# Side-chain changes in a minibinder against an Rrf2 family regulator

The target is a transcriptional regulator of the Rrf2 family, a group of bacterial DNA-binding proteins. The sequence used here may represent a single domain.

Target sequence: MMISTKGRYALRVMTDLAQHGTGDFIPLKEISARQGISLKYLESIMTILSKGHMVRSASGKGGGYCLIKSPEEYRVGDILRLTEGDLAPVACLAPDTKKCDLTNECYTLPFWKGLGDAINEYLDGHTLADLVSGSSMQHCTASHDNN

Starting binder, 94 residues: GEYPPLTISEFFDLLDEIDDDIMARLFASKNFSEEDDDEDGNISIVRFEHKGNTIKIIVYEDEDTGIVIIEVNGEEMELSALEAAQYLVDLFNQ

A model of the two together, with the target as the first chain:
Amino acid sequence: MMISTKGRYALRVMTDLAQHGTGDFIPLKEISARQGISLKYLESIMTILSKGHMVRSASGKGGGYCLIKSPEEYRVGDILRLTEGDLAPVACLAPDTKKCDLTNECYTLPFWKGLGDAINEYLDGHTLADLVSGSSMQHCTASHDNN
Amino acid sequence: GEYPPLTISEFFDLLDEIDDDIMARLFASKNFSEEDDDEDGNISIVRFEHKGNTIKIIVYEDEDTGIVIIEVNGEEMELSALEAAQYLVDLFNQ
Repeated sequence: MMISTKGRYALRVMTDLAQHGTGDFIPLKEISARQGISLKYLESIMTILSKGHMVRSASGKGGGYCLIKSPEEYRVGDILRLTEGDLAPVACLAPDTKKCDLTNECYTLPFWKGLGDAINEYLDGHTLADLVSGSSMQHCTASHDNN
Repeated sequence: GEYPPLTISEFFDLLDEIDDDIMARLFASKNFSEEDDDEDGNISIVRFEHKGNTIKIIVYEDEDTGIVIIEVNGEEMELSALEAAQYLVDLFNQ
């Protein structure tokens, strides 16, 4: 399992919206400037988030994006599943994947399922509000985004 | 799929399909910038530096061609979207 750039940037956009308020629409250009993400790339991300009912949009002057609920109501796992499809640690556990012969070994399949459960529990146990609190405290988190 | 003229956003989506990390590497590139050429209304230009080379990605978004222009130090290559995407992935993986 690898979280794509689109997934990582979706979380950054959602935290930006949470930090800068939900009372007004935020122009995408402001998010682009603060996050260092291409405006055109953000448009693609916002289309995914809007279709997934994570944000509200408004067109025209003074338009932009805003959250549709409080940051505490967004689970990180829900955002990532929207951008990534599934979060299975191995292909054999993905919803639409044909089981391979290697997954028929009794010893390893329960182990991979356990790992998948742990990943989902972690992601579903964190909210957008948790990320906003953590980002204000973490300097090392910014270095991961430079790669 | 839809068959509109190719946009820079659609080209970015193609890059994402080929390599999970290419867009982050592109945006982190030295002197990265993006612009629209307002005179023609539908030209997107992305600039960056890679290993001392100045590189441009040029997409004519109002043309029904599917052509992406890659310019390296002023020398242009006209490529299909898939060829241009593969070129960029190969470039960053050298």

The site draws on two stretches of the target. One contains Ser4 in a loop and the helical residues Thr5, Lys6, Arg8, Tyr9 and Arg12. The other runs from a loop at Gly36, Ile37 and Ser38 into a helix bearing Leu39, Lys40, Tyr41 and Ser44.

All structures described here, and all gains, losses and neutral effects, are computed estimates rather than measurements. Each mutant is made from and compared with the reference, the best design up to that point. Changes always refer to binder residues. The first reference is the starting binder, which cannot be placed reliably on the target.

## Asp16Lys/Asp21Leu

The Asp16Lys/Asp21Leu mutant ranks lower than the reference. It reverses a charge in the binder's first helix and replaces another with a hydrophobic group in the second. Neither design has a dependable bound model, so the loss cannot be traced to a contact or to either change alone.

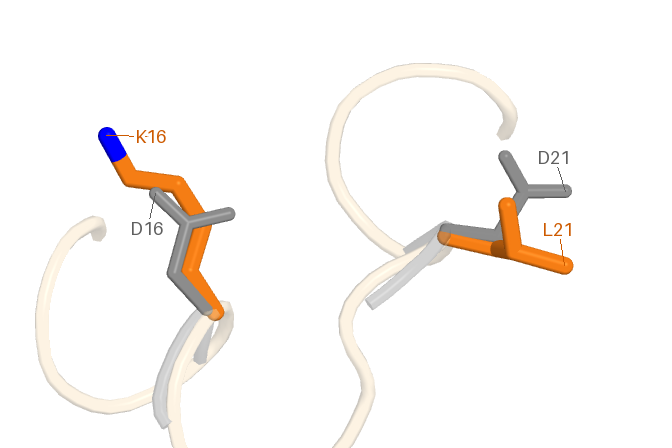
Asp16Lys/Asp21Leu, with the old binder overlaid on the new pose, old side chains in gray and new ones in orange; target residues, blue in close-ups, are too distant to be drawn here. Each close-up shows one of several predicted models, with close polar atoms joined by dashes; the text goes by what most predictions agree on, which may be fewer bonds.

## Ser44Lys

Ser44Lys, in the binder's second strand, is predicted to be deleterious. A long cationic side chain may be unwelcome at a site already rich in lysine and arginine, although the binding geometry is too uncertain to confirm repulsion.

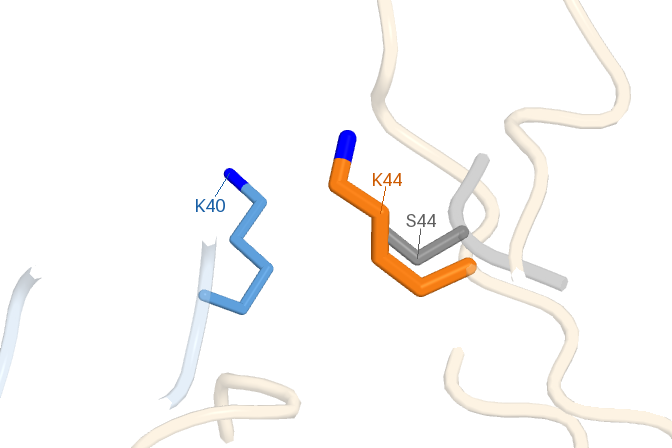
Ser44Lys, shown with target Lys40.

## Asp20Asn

The loop change Asp20Asn is predicted to be neutral and is not retained. The amide removes a negative charge while preserving size and shape, and the binder's placement remains unresolved.

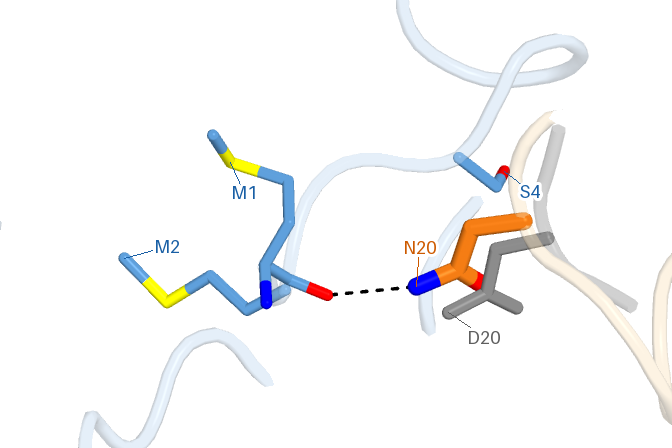
Asp20Asn, shown with target Met1, Met2 and Ser4.

## Phe27Tyr

With Phe27Tyr, predicted binding is weaker. The change adds a hydroxyl to an aromatic ring in the binder's second helix. Such a group is costly to bury without a partner, but no trustworthy contacts are available to test that explanation.

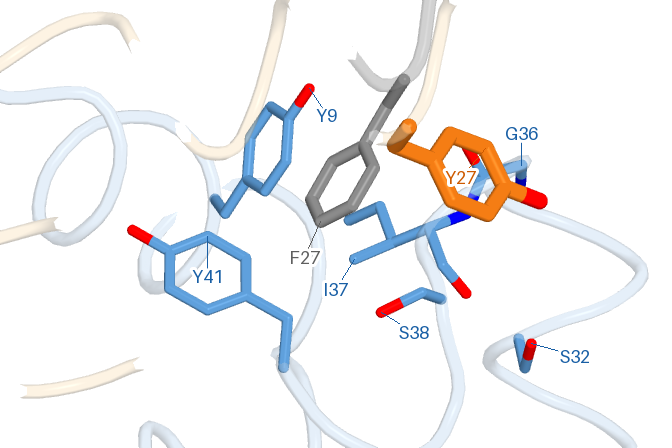
Phe27Tyr among target residues including Tyr9, Ile37, Ser38 and Tyr41.

## Asp13Pro/Glu34Phe

Predicted affinity falls with Asp13Pro/Glu34Phe. The binder loses a carboxylate from both its first helix and its first strand, and proline may also distort the helix. With no settled orientation before or after, these effects cannot be separated.

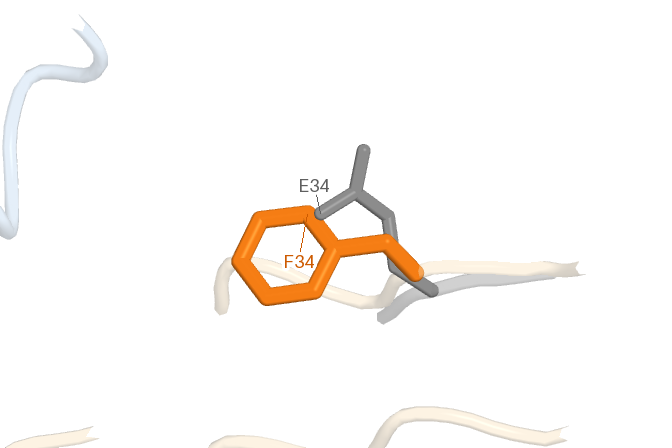
Glu34Phe, with the old binder overlaid on the new pose and no target residue near enough to draw.

## Met23Trp

Met23Trp ranks lower than the reference. A flexible side chain in the binder's second helix gives way to a large, rigid indole. The bulk may be hard to accommodate, though neither model is secure enough to locate a clash.

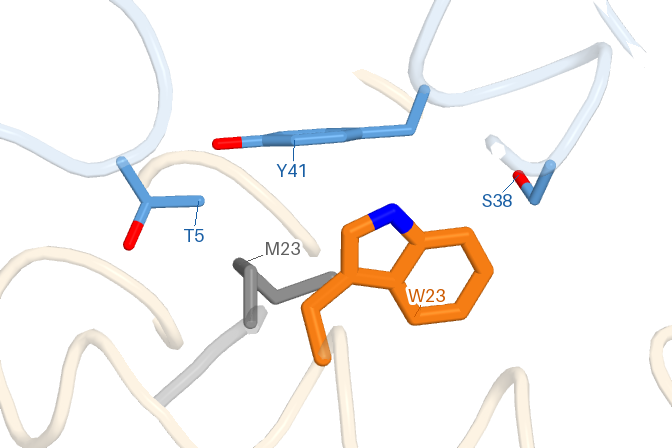
Met23Trp, shown with target Thr5, Ser38 and Tyr41.

## Ser9Asp

Ser9Asp, in the binder's first helix, is predicted to be deleterious. The complex remains poorly defined, and contacts offer no explanation. Adding negative charge is evidently not sufficient in itself, even against a basic site.

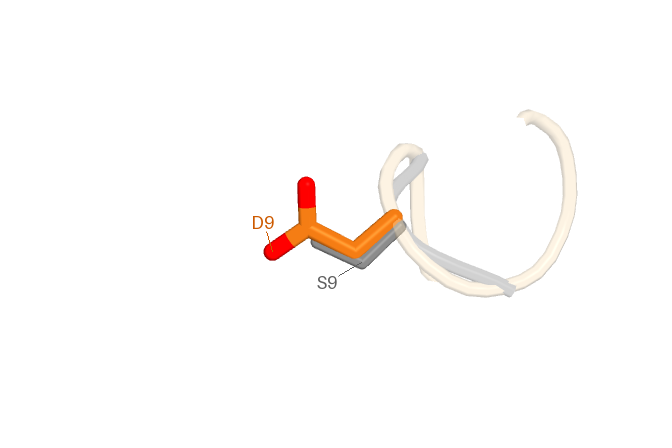
Ser9Asp, with the old binder overlaid on the new pose and no target residue within drawing range.

## Ala24Val

With Ala24Val, the modelled interface improves greatly, and this mutant becomes the reference. The binder now adopts a well-defined position, in which Val24 of its second helix grazes target Thr5 and Tyr9.

Such light contact hardly explains so large a gain. One possibility is that the two added methyl groups fill enough space to favor a single orientation, allowing side chains already present to engage the target.

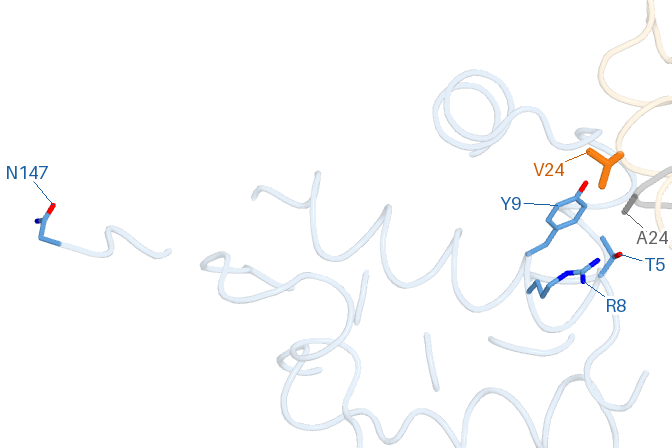
Ala24Val among target residues including Thr5, Arg8 and Tyr9.

## Val24Tyr

Predicted affinity falls sharply with Val24Tyr. Whereas valine rests lightly against target Thr5 and Tyr9, the tyrosine mutant has no reliable placement. The space beside these residues probably accepts a compact side chain more readily than a phenol ring. The reference keeps Val24.

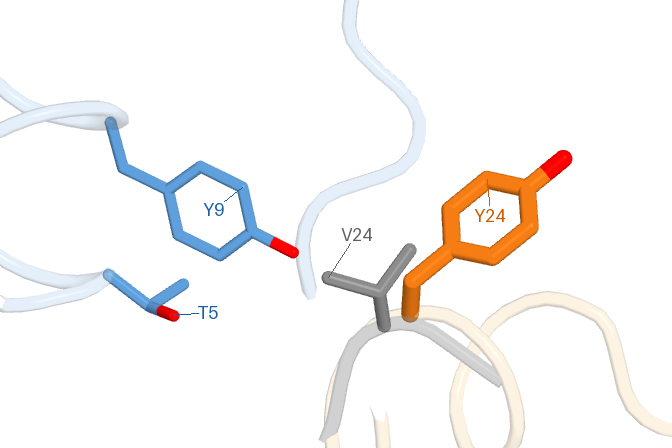
Val24Tyr overlaid on the earlier design's pose, with target Thr5 and Tyr9.

## Phe27Leu/Glu34Asp

The Phe27Leu/Glu34Asp mutant ranks far lower. In the reference, binder Phe27 lies against target Tyr9, Ile37, Ser38 and Tyr41, bridging both stretches of the site. Binder Glu34 lies along target Ser38, Leu39 and Lys40, hydrogen bonding to the serine and to the backbone of the other two.

Both changes look conservative, yet the defined binding mode disappears. Leucine lacks the broad aromatic face and aspartate is one methylene shorter than glutamate, so either could contribute.

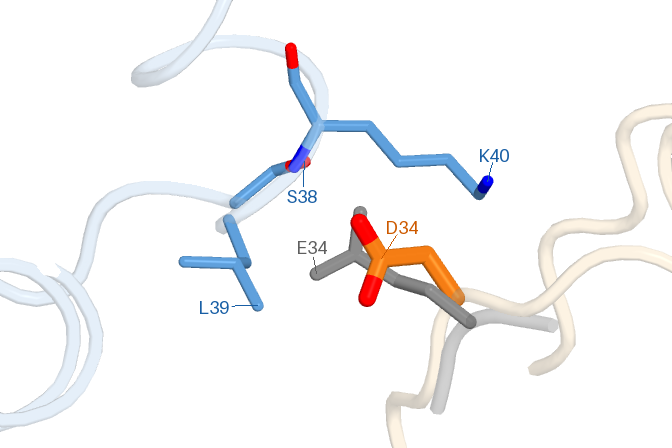
Glu34Asp overlaid on the earlier design's pose, with target Ser38, Leu39 and Lys40.

## Asp20Ile/Phe27Gln

Predicted binding is much weaker for Asp20Ile/Phe27Gln, and the binder's position again becomes uncertain. In the reference, binder Asp20 only brushes target Thr5 and Arg8, while Phe27 packs against both target tyrosines. Putting a polar amide in this aromatic setting is the more plausible cause, but the paired changes leave that unproven.

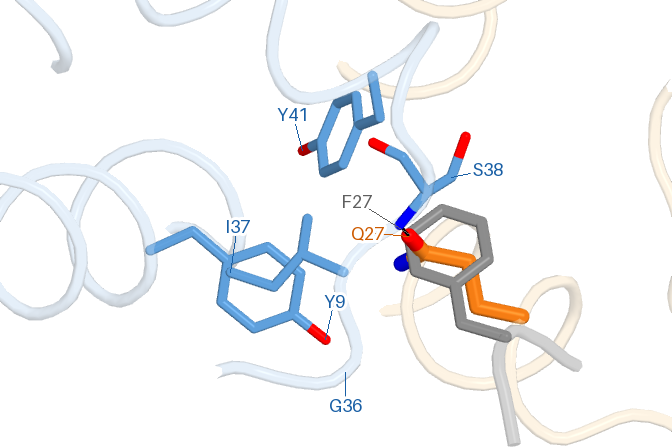
Phe27Gln, shown with target Tyr9, Gly36, Ile37, Ser38 and Tyr41.

## Glu34Asp/Glu35Tyr

The modelled interface deteriorates with Glu34Asp/Glu35Tyr, two adjacent changes in the first strand. Binder Asp34 preserves the hydrogen bonds to target Ser38 and the backbone of Leu39 and Lys40. Binder Tyr35, like the glutamate before it, makes only marginal contact with target Lys40, and binder Ser44 even gains a hydrogen bond to that lysine.

The contacts therefore do not account for the loss. Aspartate may make the same bonds with poorer geometry, or removing the charge at position 35 may lessen attraction to target Lys40.

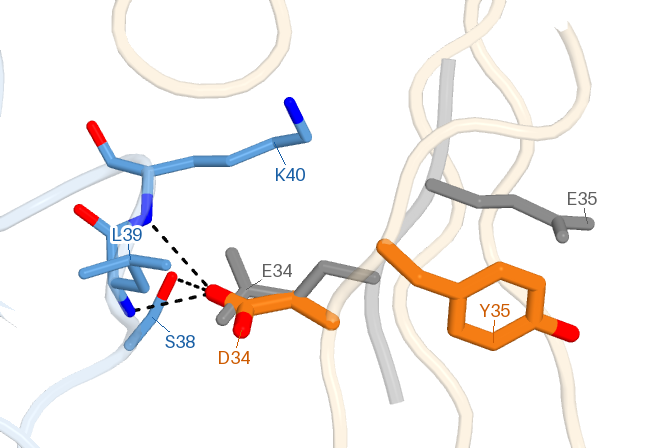
Glu34Asp/Glu35Tyr, shown with target Ser38, Leu39 and Lys40.

## Met23Phe

Met23Phe is predicted to be strongly deleterious. The methionine packs against target Thr5 and Tyr41, and phenylalanine keeps both partners while adding Tyr9. Touching more of the target thus need not mean fitting it better. Together with Met23Trp, this suggests that the position suits a pliable chain better than a rigid ring.

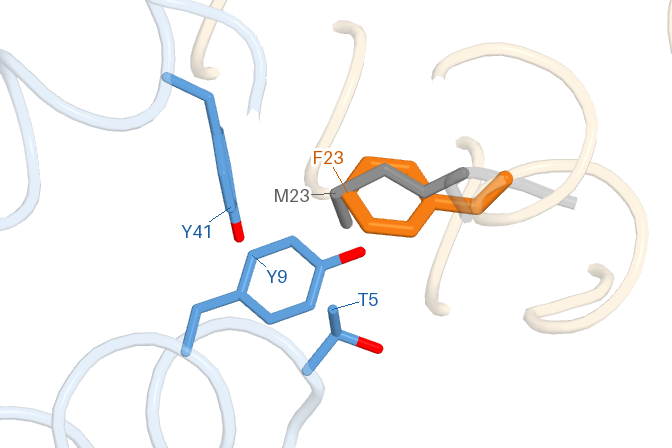
Met23Phe, shown with target Thr5, Tyr9 and Tyr41.

## Glu34Gln

With Glu34Gln alone, predicted affinity falls steeply. The glutamate's hydrogen bonds to target Ser38, Leu39 and Lys40 give way to a complex with no dependable geometry. Glutamine has the same reach, but it is uncharged and exchanges an acceptor oxygen for a donor group. A carboxylate is probably preferred because these target residues lie at the start of a helix, where exposed backbone NH groups commonly bind anions.

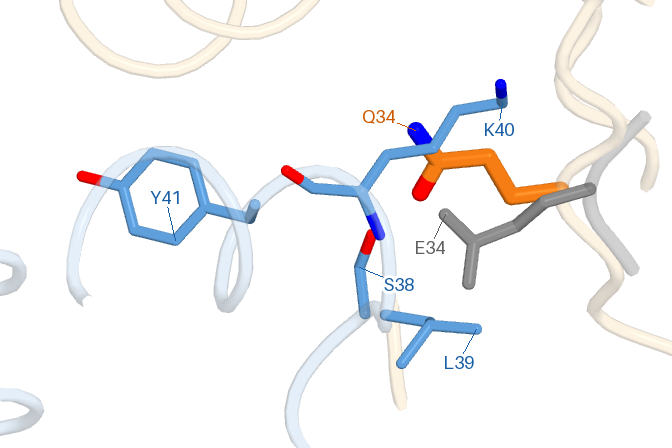
Glu34Gln overlaid on the earlier design's pose, with target Ser38, Leu39, Lys40 and Tyr41.

## Asp20Pro/Val24Asp

Predicted binding is stronger with Asp20Pro/Val24Asp, and both changes pass into the reference. Where valine merely grazes target Thr5 and Tyr9, binder Asp24 forms a salt bridge with target Arg8 and a hydrogen bond to Tyr9. It remains compact while complementing the polar groups around it.

Binder Pro20, like the aspartate it replaces, only skims target Thr5 and Arg8, though it may stiffen the loop leading into the second helix. The new polar contacts offer an attractive explanation, but neither change is tested alone.

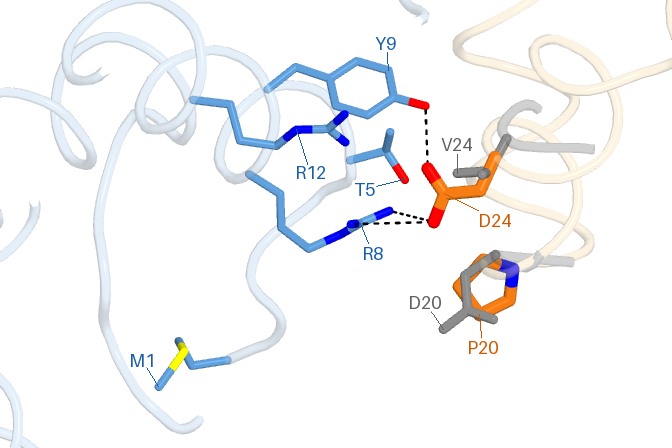
Asp20Pro/Val24Asp, shown with target Met1, Thr5, Arg8, Tyr9 and Arg12.

## The resulting design and the target's preferences

The best design overall differs from the start by Asp20Pro/Ala24Asp. It ranks far higher than the starting binder, and its interface is predicted with confidence.

Final sequence: GEYPPLTISEFFDLLDEIDPDIMDRLFASKNFSEEDDDEDGNISIVRFEHKGNTIKIIVYEDEDTGIVIIEVNGEEMELSALEAAQYLVDLFNQ

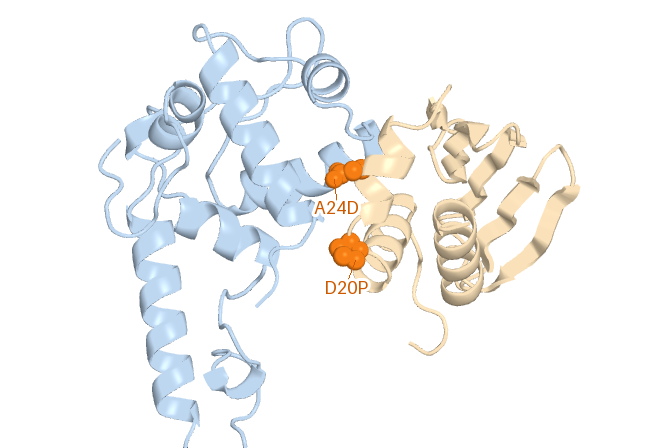
The whole final complex, with the target in pale blue, the binder in pale orange and the side chains that differ from the start as orange spheres.

The predictions favor a hydrophobic center built around target Tyr41, which meets binder Phe12, Met23 and Phe27. Of the side chains tried, flexible methionine fares best at position 23 and unsubstituted phenylalanine at 27. Nearby, binder Phe32 rests on target Ser38, and binder Ile8 and Ser44 lie against target Lys40.

Around this center, the favored design presents well-placed carboxylates. Binder Glu34 engages target Ser38 and the following backbone, and it has the clearest evidence for needing its charge. Binder Asp13 pairs with target Lys6 and hydrogen bonds to Tyr41, while binder Asp16 hydrogen bonds to target Thr5. Binder Asp24 and Asp36 form salt bridges with target Arg8 and Lys40, respectively. The individual contributions of these aspartates remain untested.

The predictions argue against aromatic bulk at binder positions 23 and 24, lysine at 44, and replacement of Phe27 or Glu34. They favor preserving the central packing and its acidic surround, with a compact residue at position 24 that can reach target Arg8 and Tyr9.